# Shaping a nanobody against quinol monooxygenase YgiN

The target is quinol monooxygenase YgiN from Pseudoduganella, or possibly one domain of it. The site spans helices and neighbouring strands, mixing leucines with charged and polar side chains.

Target sequence: MIAISARITLAPEFTAAFGQAAAAIIAPTREESGCNYYVFGRDIEDANVILISEEWASEEALLDHLKSAHITDFLKKTQAMKMLGLEVKKYRVSSVGGMDS

Starting nanobody (VHH): QVQLQESGGGLVQPGGSLRLSCAASGLTSSILTMGWFRQAPGKEREFVAMILSLVDHTDYADSVKGRFTISRDNGKNTVYLQMDSLKPEDTAVYYCAASRYPSDPALKEGGDVSWGQGTQVTVSS

Here is the predicted structure of the unmutated complex.
């Protein structure tokens, strides 16, 4: 299983447009067979920071997502938007369980 | 800011080999896609090869498939282009490119991409 944690800092003039583009990919992404979890959130301390949390069943599922029409369209719409920072971490996860696991 | 420095270009005979290197420095944690482009005199810059960081995936222009291989080191700050079976039509300035986007449309379509200064490859008969 693959987990993704991303932190995107946007130039303030792009925050609204980025959010509109991101909203369009949520439902299609959650419908992908290998998508276990997919959420965009706003940093409570900085409205220009977007946090993304993802879980994918496999590396193949993540690759299929990155090649999808909705992600391809999202990347085209956002490629001219100025990002002031980007941090992405990938976790290879052997097991996931509840707090009593 | 990301800075890219290419090396390894030169003059080679047809059928020969070269290995290009691209070292990235600065804010390298934001790099999710790296690749190589080339520009021959009087032509537009064209895609050669790319490698993704989030998954183990590479892509190549049709004209170089089977002859060129892109790779990264374990530190992920350096990418290489192994060029084998070189032809006169491979003569160009080769540019390293880096993008913060996790897949190929931004790199191939010239979005927000960081570029190196280029290294000359000359294949002469």
């Amino acid at each position: 299983m693959i987990a993704i944690s991303a932190r995107i800092t946007l130039a303030p003039e792009f925050t609204a447009a980025f959010g509109q583009a991101a909203a369009a990919i949520i439902a299609p992404t959650r419908e992908e067979s290998g998508c276990n979890y997919y959420v965009f959130g706003r940093d409570i301390e900085d409205a220009n920071v977007i946090l993304i949390s993802e879980e994918w069943a496999s590396e193949e599922a993540l690759l299929d997502h990155l090649k999808s029409a909705h992600i391809t369209d999202f990347l085209k719409k956002t490629q001219a938007m100025k990002m002031l920072g980007l941090e992405v971490k990938k976790y290879r996860v052997s097991s996931v369980g509840g707090m009593d696991s | 800011q990301v800075q890219l420095q290419e090396s390894g270009g030169g003059l080679v005979q047809p059928g020969g080999s070269l290995r290009l290197s691209c070292a990235a420095s600065g804010l390298t944690s934001s790099i999710l896609t790296m690749g190589w482009f080339r520009q021959a005199p009087g032509k537009e810059r064209e895609f050669v090869a790319m490698i993704l960081s989030l998954v183990d995936h590479t892509d190549y222009a049709d004209s170089v498939k089977g002859r060129f291989t892109i790779s990264r080191d374990n530190g992920k700050n350096t990418v290489y282009l192994q060029m084998d079976s070189l032809k006169p039509e491979d003569t160009a300035v080769y540019y390293c490119a880096a993008s913060r986007y996790p897949s190929d449309p931004a790199l191939k379509e010239g979005g927000d991409v960081s570029w190196g200064q280029g290294t000359q490859v000359t294949v002469s008969s």

Every structure and every effect on binding here is computed, not measured. Numbering is sequential along each chain, with no antibody scheme. Each trial alters the best design so far, called the template, in its binding loops, CDR1 to CDR3.

## Trial 1: Arg100 to Tyr, Ala106 to Leu

In CDR3, Arg100 rests against target Met83 and Leu86, while Ala106 grazes target Gln79. What do tyrosine and leucine do in their place?

Prediction: The variant underperforms in silico. It has no reliable placement on the target, so contacts cannot explain the loss.

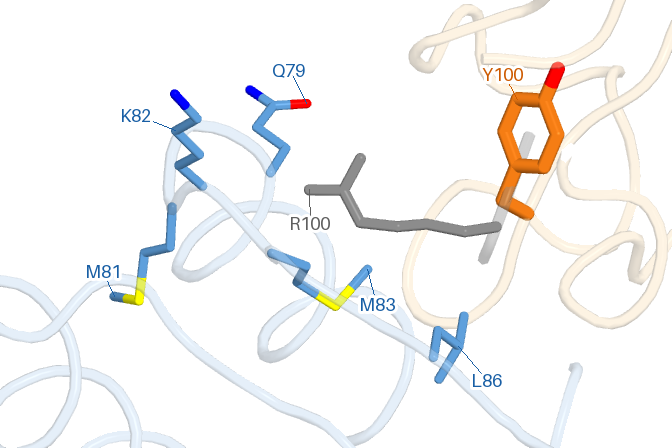
Binder Arg100 to Tyr, with the old side chain gray, the new one orange and target residues, including Met83 and Leu86, blue. Dashes in these pictures mark polar contacts in a single prediction; the discussion ignores those that don't recur across predictions.

## Trial 2: Ser103 to Phe, Pro105 to Leu

Binder Ser103 hydrogen-bonds to the backbone of target Leu66, and binder Pro105 lies against target Thr72 and Lys76. How do larger hydrophobic residues fare?

Prediction: The modelled interface deteriorates, and the pose is uncertain. Losing serine's hydroxyl or proline's rigidity may unsettle CDR3.

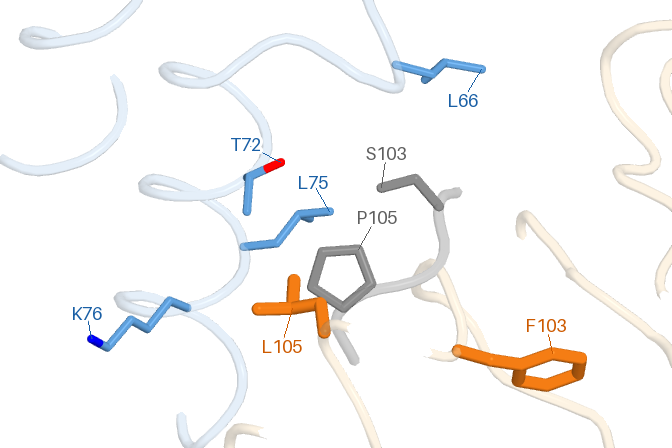
Ser103 to Phe and Pro105 to Leu, with target Leu66, Thr72 and Lys76.

## Trial 3: Leu52 to Ala, Glu109 to Ser

Leu52 in CDR2 brushes target Leu63, and Glu109 in CDR3 forms a salt bridge with target Lys76. What follows from shortening both?

Prediction: This is a predicted loss, with no dependable pose. Serine cannot form the salt bridge, which may contribute.

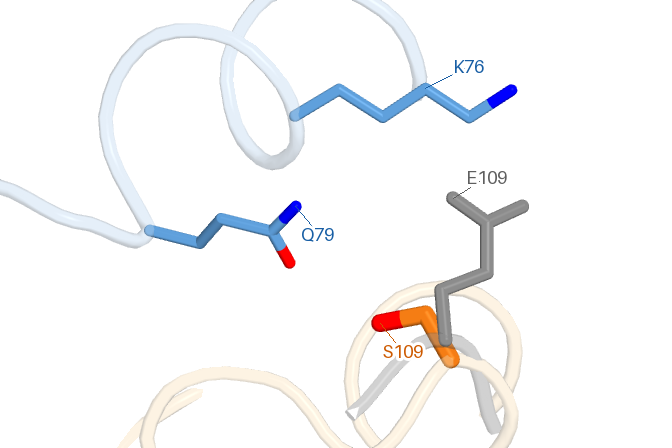
Glu109 to Ser, overlaid on the template's pose, with target Lys76 and Gln79.

## Trial 4: Leu54 to Lys, Ala106 to Leu

The backbone of Leu54 in CDR2 hydrogen-bonds to target Lys90, and binder Ala106 skims target Gln79. How does this pairing perform?

Prediction: It underperforms badly in silico. Its placement is unresolved, but a new positive charge near target Lys90 could be unfavorable.

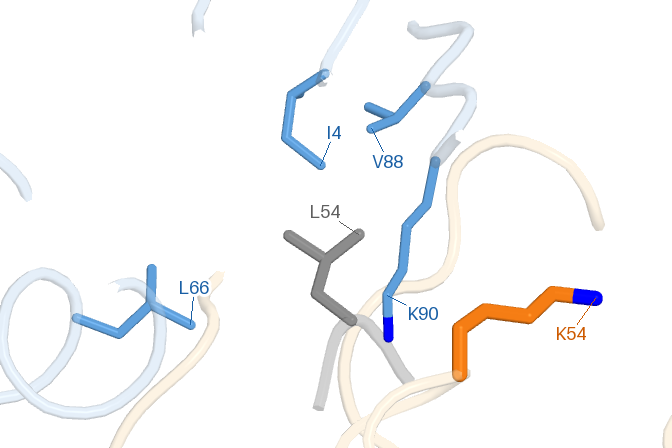
Leu54 to Lys, overlaid on the template's pose, with target Leu66, Val88 and Lys90.

## Trial 5: His57 to Val, Ser103 to Leu

His57 in CDR2 leans on target Leu63 and Lys67, while binder Ser103 bonds to the backbone of target Leu66. What if both become aliphatic?

Prediction: The nanobody is predicted to bind more weakly. It takes a different pose, with Val57 against target Leu62 and Leu63 and binder Leu103 lacking a consistent partner. The missing hydrogen bond may matter.

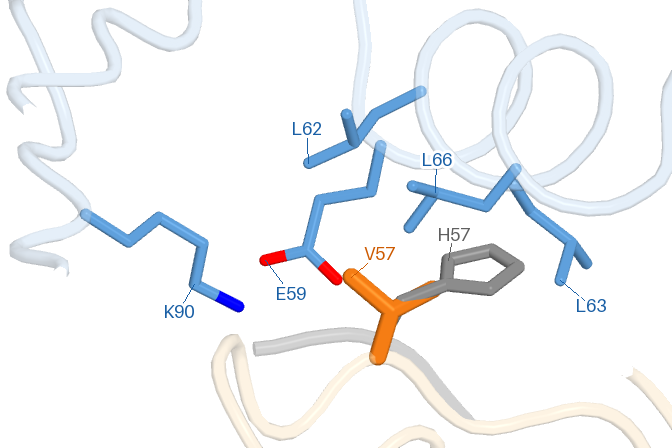
His57 to Val, with the template overlaid on the variant's pose, near target Leu62 and Leu63.

## Trial 6: Arg100 to Thr, Ala106 to Lys

Binder Arg100 contacts target Met83 and Leu86, and binder Ala106 just reaches target Gln79. What happens when the positive charge moves from position 100 to 106?

Prediction: The result is a predicted loss, with no trustworthy pose to explain it. The starting design remains the template.

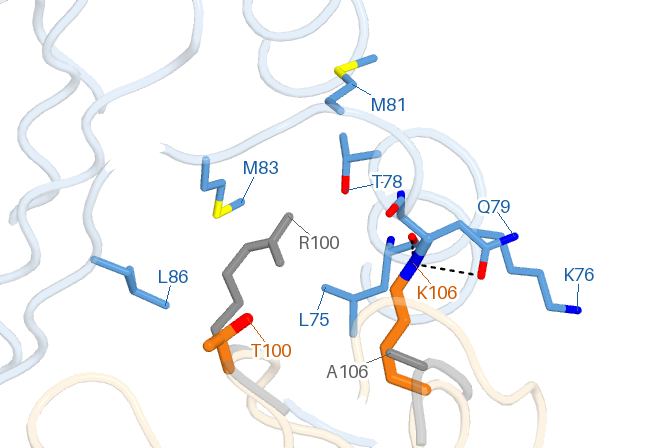
Arg100 to Thr and Ala106 to Lys, with target Lys76, Gln79, Met83 and Leu86.

## Trial 7: Arg100 to Asp, Ala106 to Leu

The same binder positions change, one against target Met83 and Leu86, the other near target Gln79. What do an acid and a leucine bring?

Prediction: The variant outperforms the template in silico and replaces it. Binder Asp100 contacts target Leu86, while binder Leu106 lightly meets target Leu75 and Gln79. Trial 1 differs only at position 100, so aspartate is favored over tyrosine here, perhaps because a small acid suits a site bordered by lysines. The leucine's contribution is not isolated.

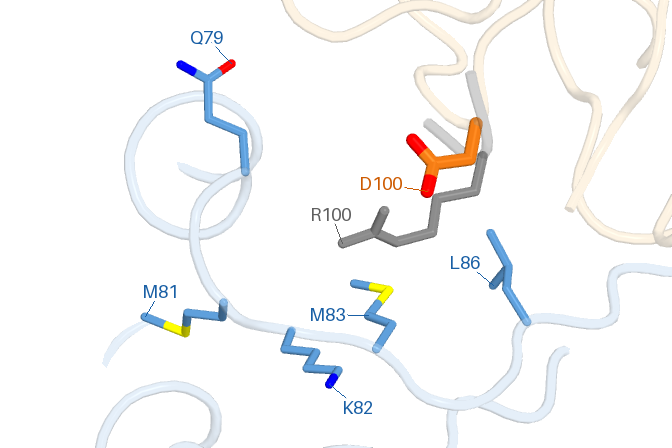
Arg100 to Asp, with target Lys82, Met83 and Leu86.

## Trial 8: Leu52 to Ser, Val113 to Ala

Binder Leu52 only grazes target Leu63, and Val113 in CDR3 has no regular target contact. Does trimming them matter?

Prediction: The modelled interface deteriorates sharply. Neither new residue holds a contact, although binder Asp56 gains a salt bridge with target Arg92 and binder Tyr101 a hydrogen bond to the backbone of target Gln79. These contacts do not explain the loss.

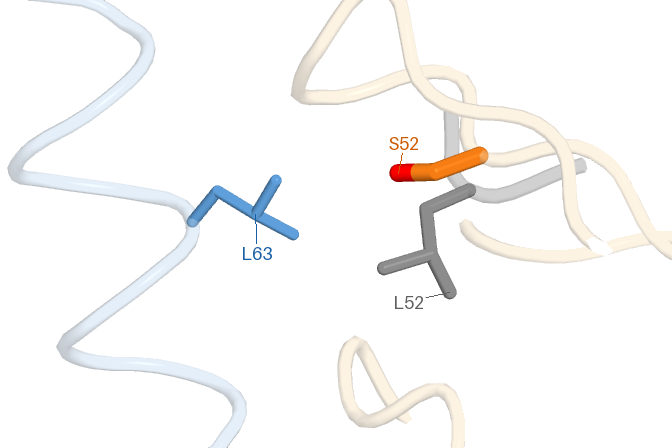
Leu52 to Ser, with target Leu63.

## Trial 9: Ser29 to Ile, Leu54 to Asp

Ser29 in CDR1 brushes target Leu86, and binder Leu54 bonds through its backbone to target Lys90. How do isoleucine and aspartate compare?

Prediction: Binding is expected to be much weaker, and no clear pose emerges. Both charges at position 54 now accompany large losses, suggesting a hydrophobic preference, though neither is tested alone.

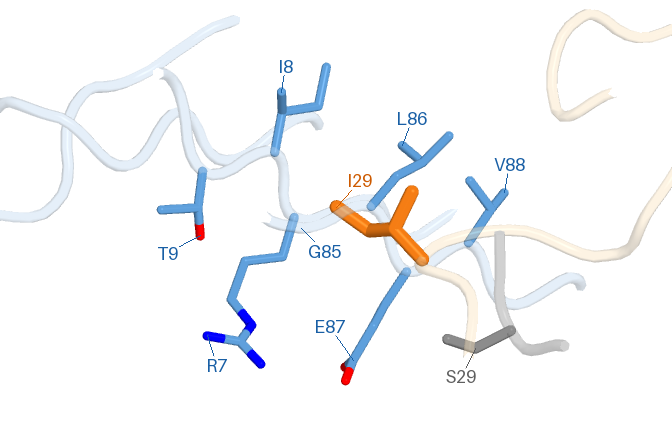
Ser29 to Ile, overlaid on the template's pose, with target Gly85, Leu86 and Glu87.

## Trial 10: Ser53 to Thr, Asp104 to Ile

Neither Ser53 in CDR2 nor Asp104 in CDR3 consistently touches the target. What comes of two beta-branched replacements?

Prediction: A predicted gain brings both into the template. Neither makes a lasting contact, while binder Leu32 takes over from Ser30 against target Leu86. An effect on loop shape is possible, but the contacts give no clear reason.

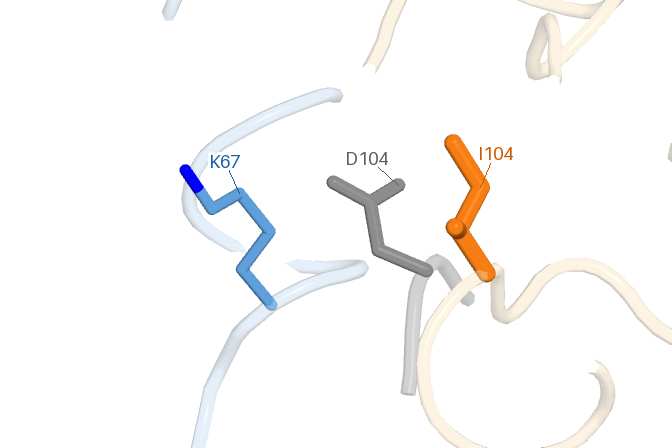
Asp104 to Ile, with target Lys67.

## Trial 11: Leu52 to Ser, Tyr101 to Ala, Lys108 to Arg, Asp112 to Gly

Binder Tyr101 lies against target Leu75, Gln79 and Met83 and bonds to the backbone of target Thr78. Binder Asp112 forms a salt bridge with target Lys82, binder Leu52 grazes target Leu63, and binder Lys108 has no stable partner. What is the combined effect?

Prediction: The modelled interface improves, and all four changes enter the template. Binder Ala101 retains target Leu75, the binder's Gly112 backbone bonds to target Gln79, binder Ser52 skims target Leu66, and binder Arg108 stays unengaged. New hydrogen bonds join the binder's Asp56 backbone to target Glu59 and binder Ser103 to target Thr72, while binder Val55 picks up target Leu66.

Smaller side chains may let the loops settle differently, but no single change earns the credit. Leu52 to Ser also features in trial 8's large loss, so the accompanying residues matter.

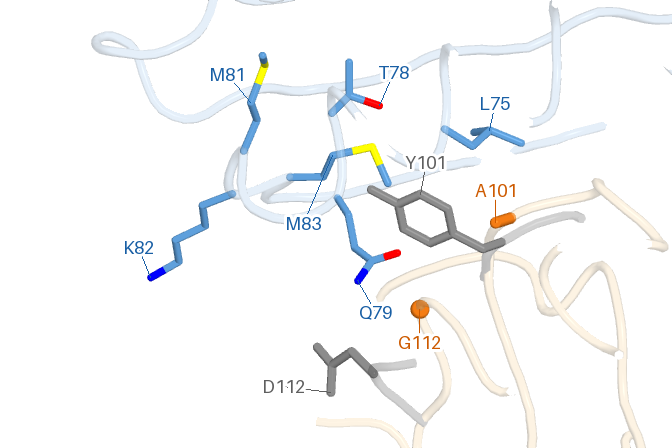
Tyr101 to Ala and Asp112 to Gly, with target Leu75, Gln79 and Lys82.

## Trial 12: Ser30 to Asn, Val55 to Ile, Asp100 to Gln, Ile104 to Val

Binder Ser30 now bonds to the target backbone at Leu86 and Val88, and binder Ile104 contacts target Leu66 and Lys67. Binder Val55 nestles among target Glu59, Leu62, Leu63 and Leu66, while binder Asp100 meets target Leu86. How do these replacements fare?

Prediction: The variant is predicted to bind far more weakly. Asn30 lacks the contacts with target Val88, Ile55 loses target Glu59, and Val104 keeps a backbone bond to target Leu66 but not the packing. Binder Gln100 still meets target Leu86, which binder Ser29 releases. The loss may reflect loosening across all three loops.

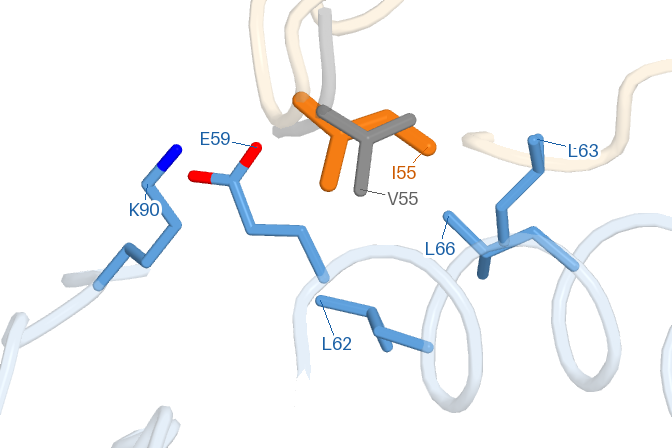
Val55 to Ile, with target Glu59, Leu62, Leu63 and Leu66.

## Trial 13: Asp100 to Arg, Ala101 to Tyr, Ile104 to Thr, Glu109 to Phe

These CDR3 residues contact, in order, target Leu86, Leu75, the Leu66 and Lys67 pair, and Lys76. What happens when two revert to their starting identities and two take new ones?

Prediction: A large predicted loss follows, without a credible pose. Added bulk or the removal of two acids near target lysines could be responsible.

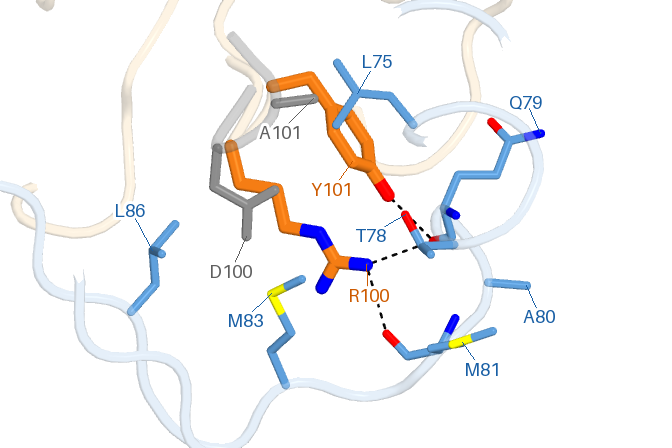
Asp100 to Arg and Ala101 to Tyr, with target Leu75, Met83 and Leu86.

## Trial 14: Ala101 to Gly, Ser103 to Lys

Binder Ala101 rests on target Leu75, and binder Ser103 hydrogen-bonds to target Thr72. What if one shrinks and the other grows?

Prediction: The design underperforms heavily in silico. Gly101 merely grazes target Leu86, and Lys103 target Leu75. Binder Pro102 loses target Leu75, and binder Asp56 trades its bond to target Glu59 for a close approach of like charges. The disturbance appears to spread from CDR3 to CDR2.

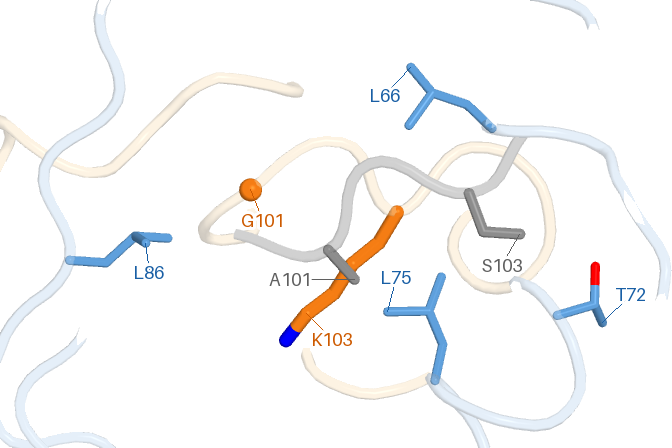
Ala101 to Gly and Ser103 to Lys, with target Thr72, Leu75 and Leu86.

## Trial 15: Ser29 to Glu, Ser103 to Phe, Gly111 to Ala, Gly112 to Arg

Binder Ser29 bonds to the backbone of target Leu86, and binder Ser103 to target Thr72. Target Gln79 is brushed by binder Gly111 and bonded by the Gly112 backbone. What does enlarging all four do?

Prediction: The modelled interface deteriorates greatly. Binder Phe103 finds target Leu63, Leu66 and Lys67, binder Arg112 engages target Thr78 and Gln79, and binder Ala111 remains marginal. However, binder Glu29 hardly reaches target Leu86, and binder Ser30 loses its bonds to that strand, which may outweigh the added packing.

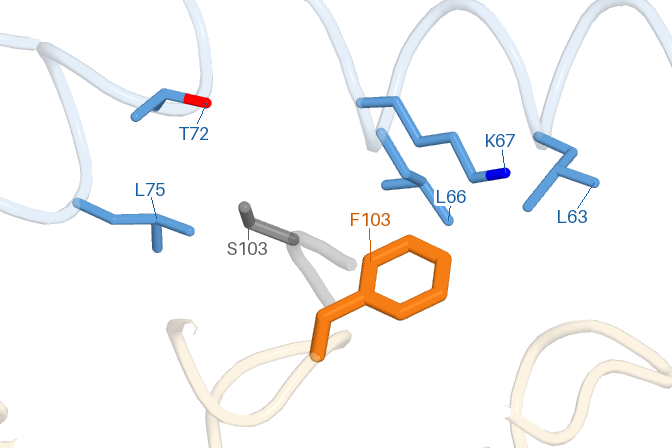
Ser103 to Phe, with target Leu63, Leu66, Lys67 and Thr72.

## Trial 16: His57 to Val, Leu106 to Thr

Binder His57 sits against target Leu63, and binder Leu106 against target Leu75 and Lys76. How do shorter, branched residues perform?

Prediction: Much weaker binding is predicted, and the placement is uncertain. Either replacement may lack the reach of the original. Val57 also accompanies the loss in trial 5, but is never isolated.

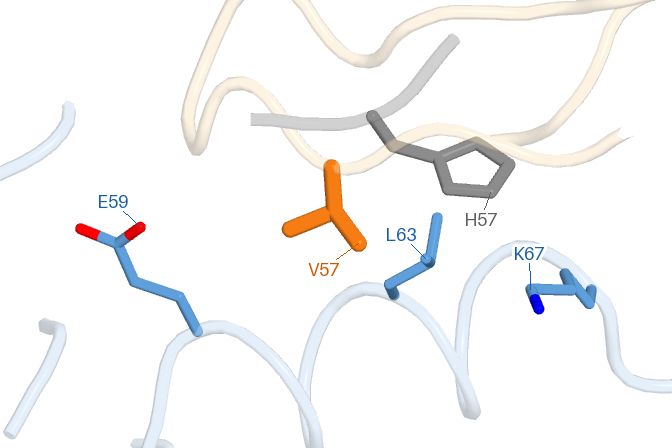
His57 to Val, with target Glu59, Leu63 and Lys67.

## Trial 17: Leu54 to Ile, Leu106 to Phe

Binder Leu54 touches target Leu66 and bonds to target Lys90, while binder Leu106 meets target Leu75 and Lys76. What do other hydrophobic shapes achieve?

Prediction: The predicted loss is large. Both positions keep their contacts, and Phe106 adds target Gln79, yet binder Ser29 and Ser30 lose hydrogen bonds to target Leu86. The altered shapes may shift CDR1 away from the strand.

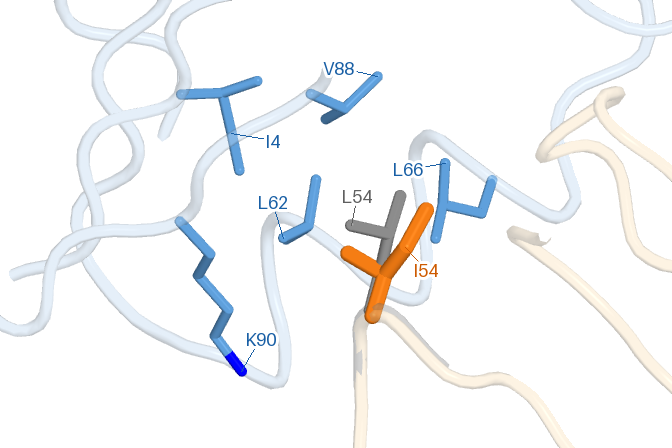
Leu54 to Ile, with target Leu62, Leu66 and Lys90.

## The resulting design

The best design comes from trial 11 and far outperforms the start in silico. It carries Leu52 to Ser, Ser53 to Thr, Arg100 to Asp, Tyr101 to Ala, Asp104 to Ile, Ala106 to Leu, Lys108 to Arg and Asp112 to Gly.

Final sequence: QVQLQESGGGLVQPGGSLRLSCAASGLTSSILTMGWFRQAPGKEREFVAMISTLVDHTDYADSVKGRFTISRDNGKNTVYLQMDSLKPEDTAVYYCAASDAPSIPLLREGGGVSWGQGTQVTVSS

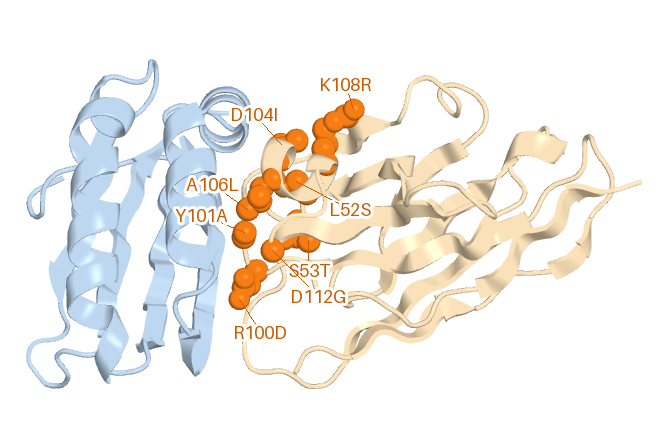
The final complex, with the target pale blue, the binder pale orange and side chains that differ from the start as orange spheres.

## What this target wants

The predictions favor hydrophobic cover over the target's helical leucines. Binder Leu54, Val55 and His57 cover target Leu62, Leu63 and Leu66, while binder Ala101, Pro102, Ile104 and Leu106 span target Leu66 and Leu75.

Around that core, they favor small hydrogen-bonding residues: binder Ser29 and Ser30 along the target strand at Leu86 and Val88, binder Ser103 at target Thr72, and binder Gly112 at target Gln79. Acids appear to suit binder positions 100 and 109, the latter pairing with target Lys76.

Because changes come in groups, the warnings are tentative. The predictions disfavor charge at binder position 54, valine at 57, bulk at 103, and even conservative changes that loosen CDR1's hold on the target strand.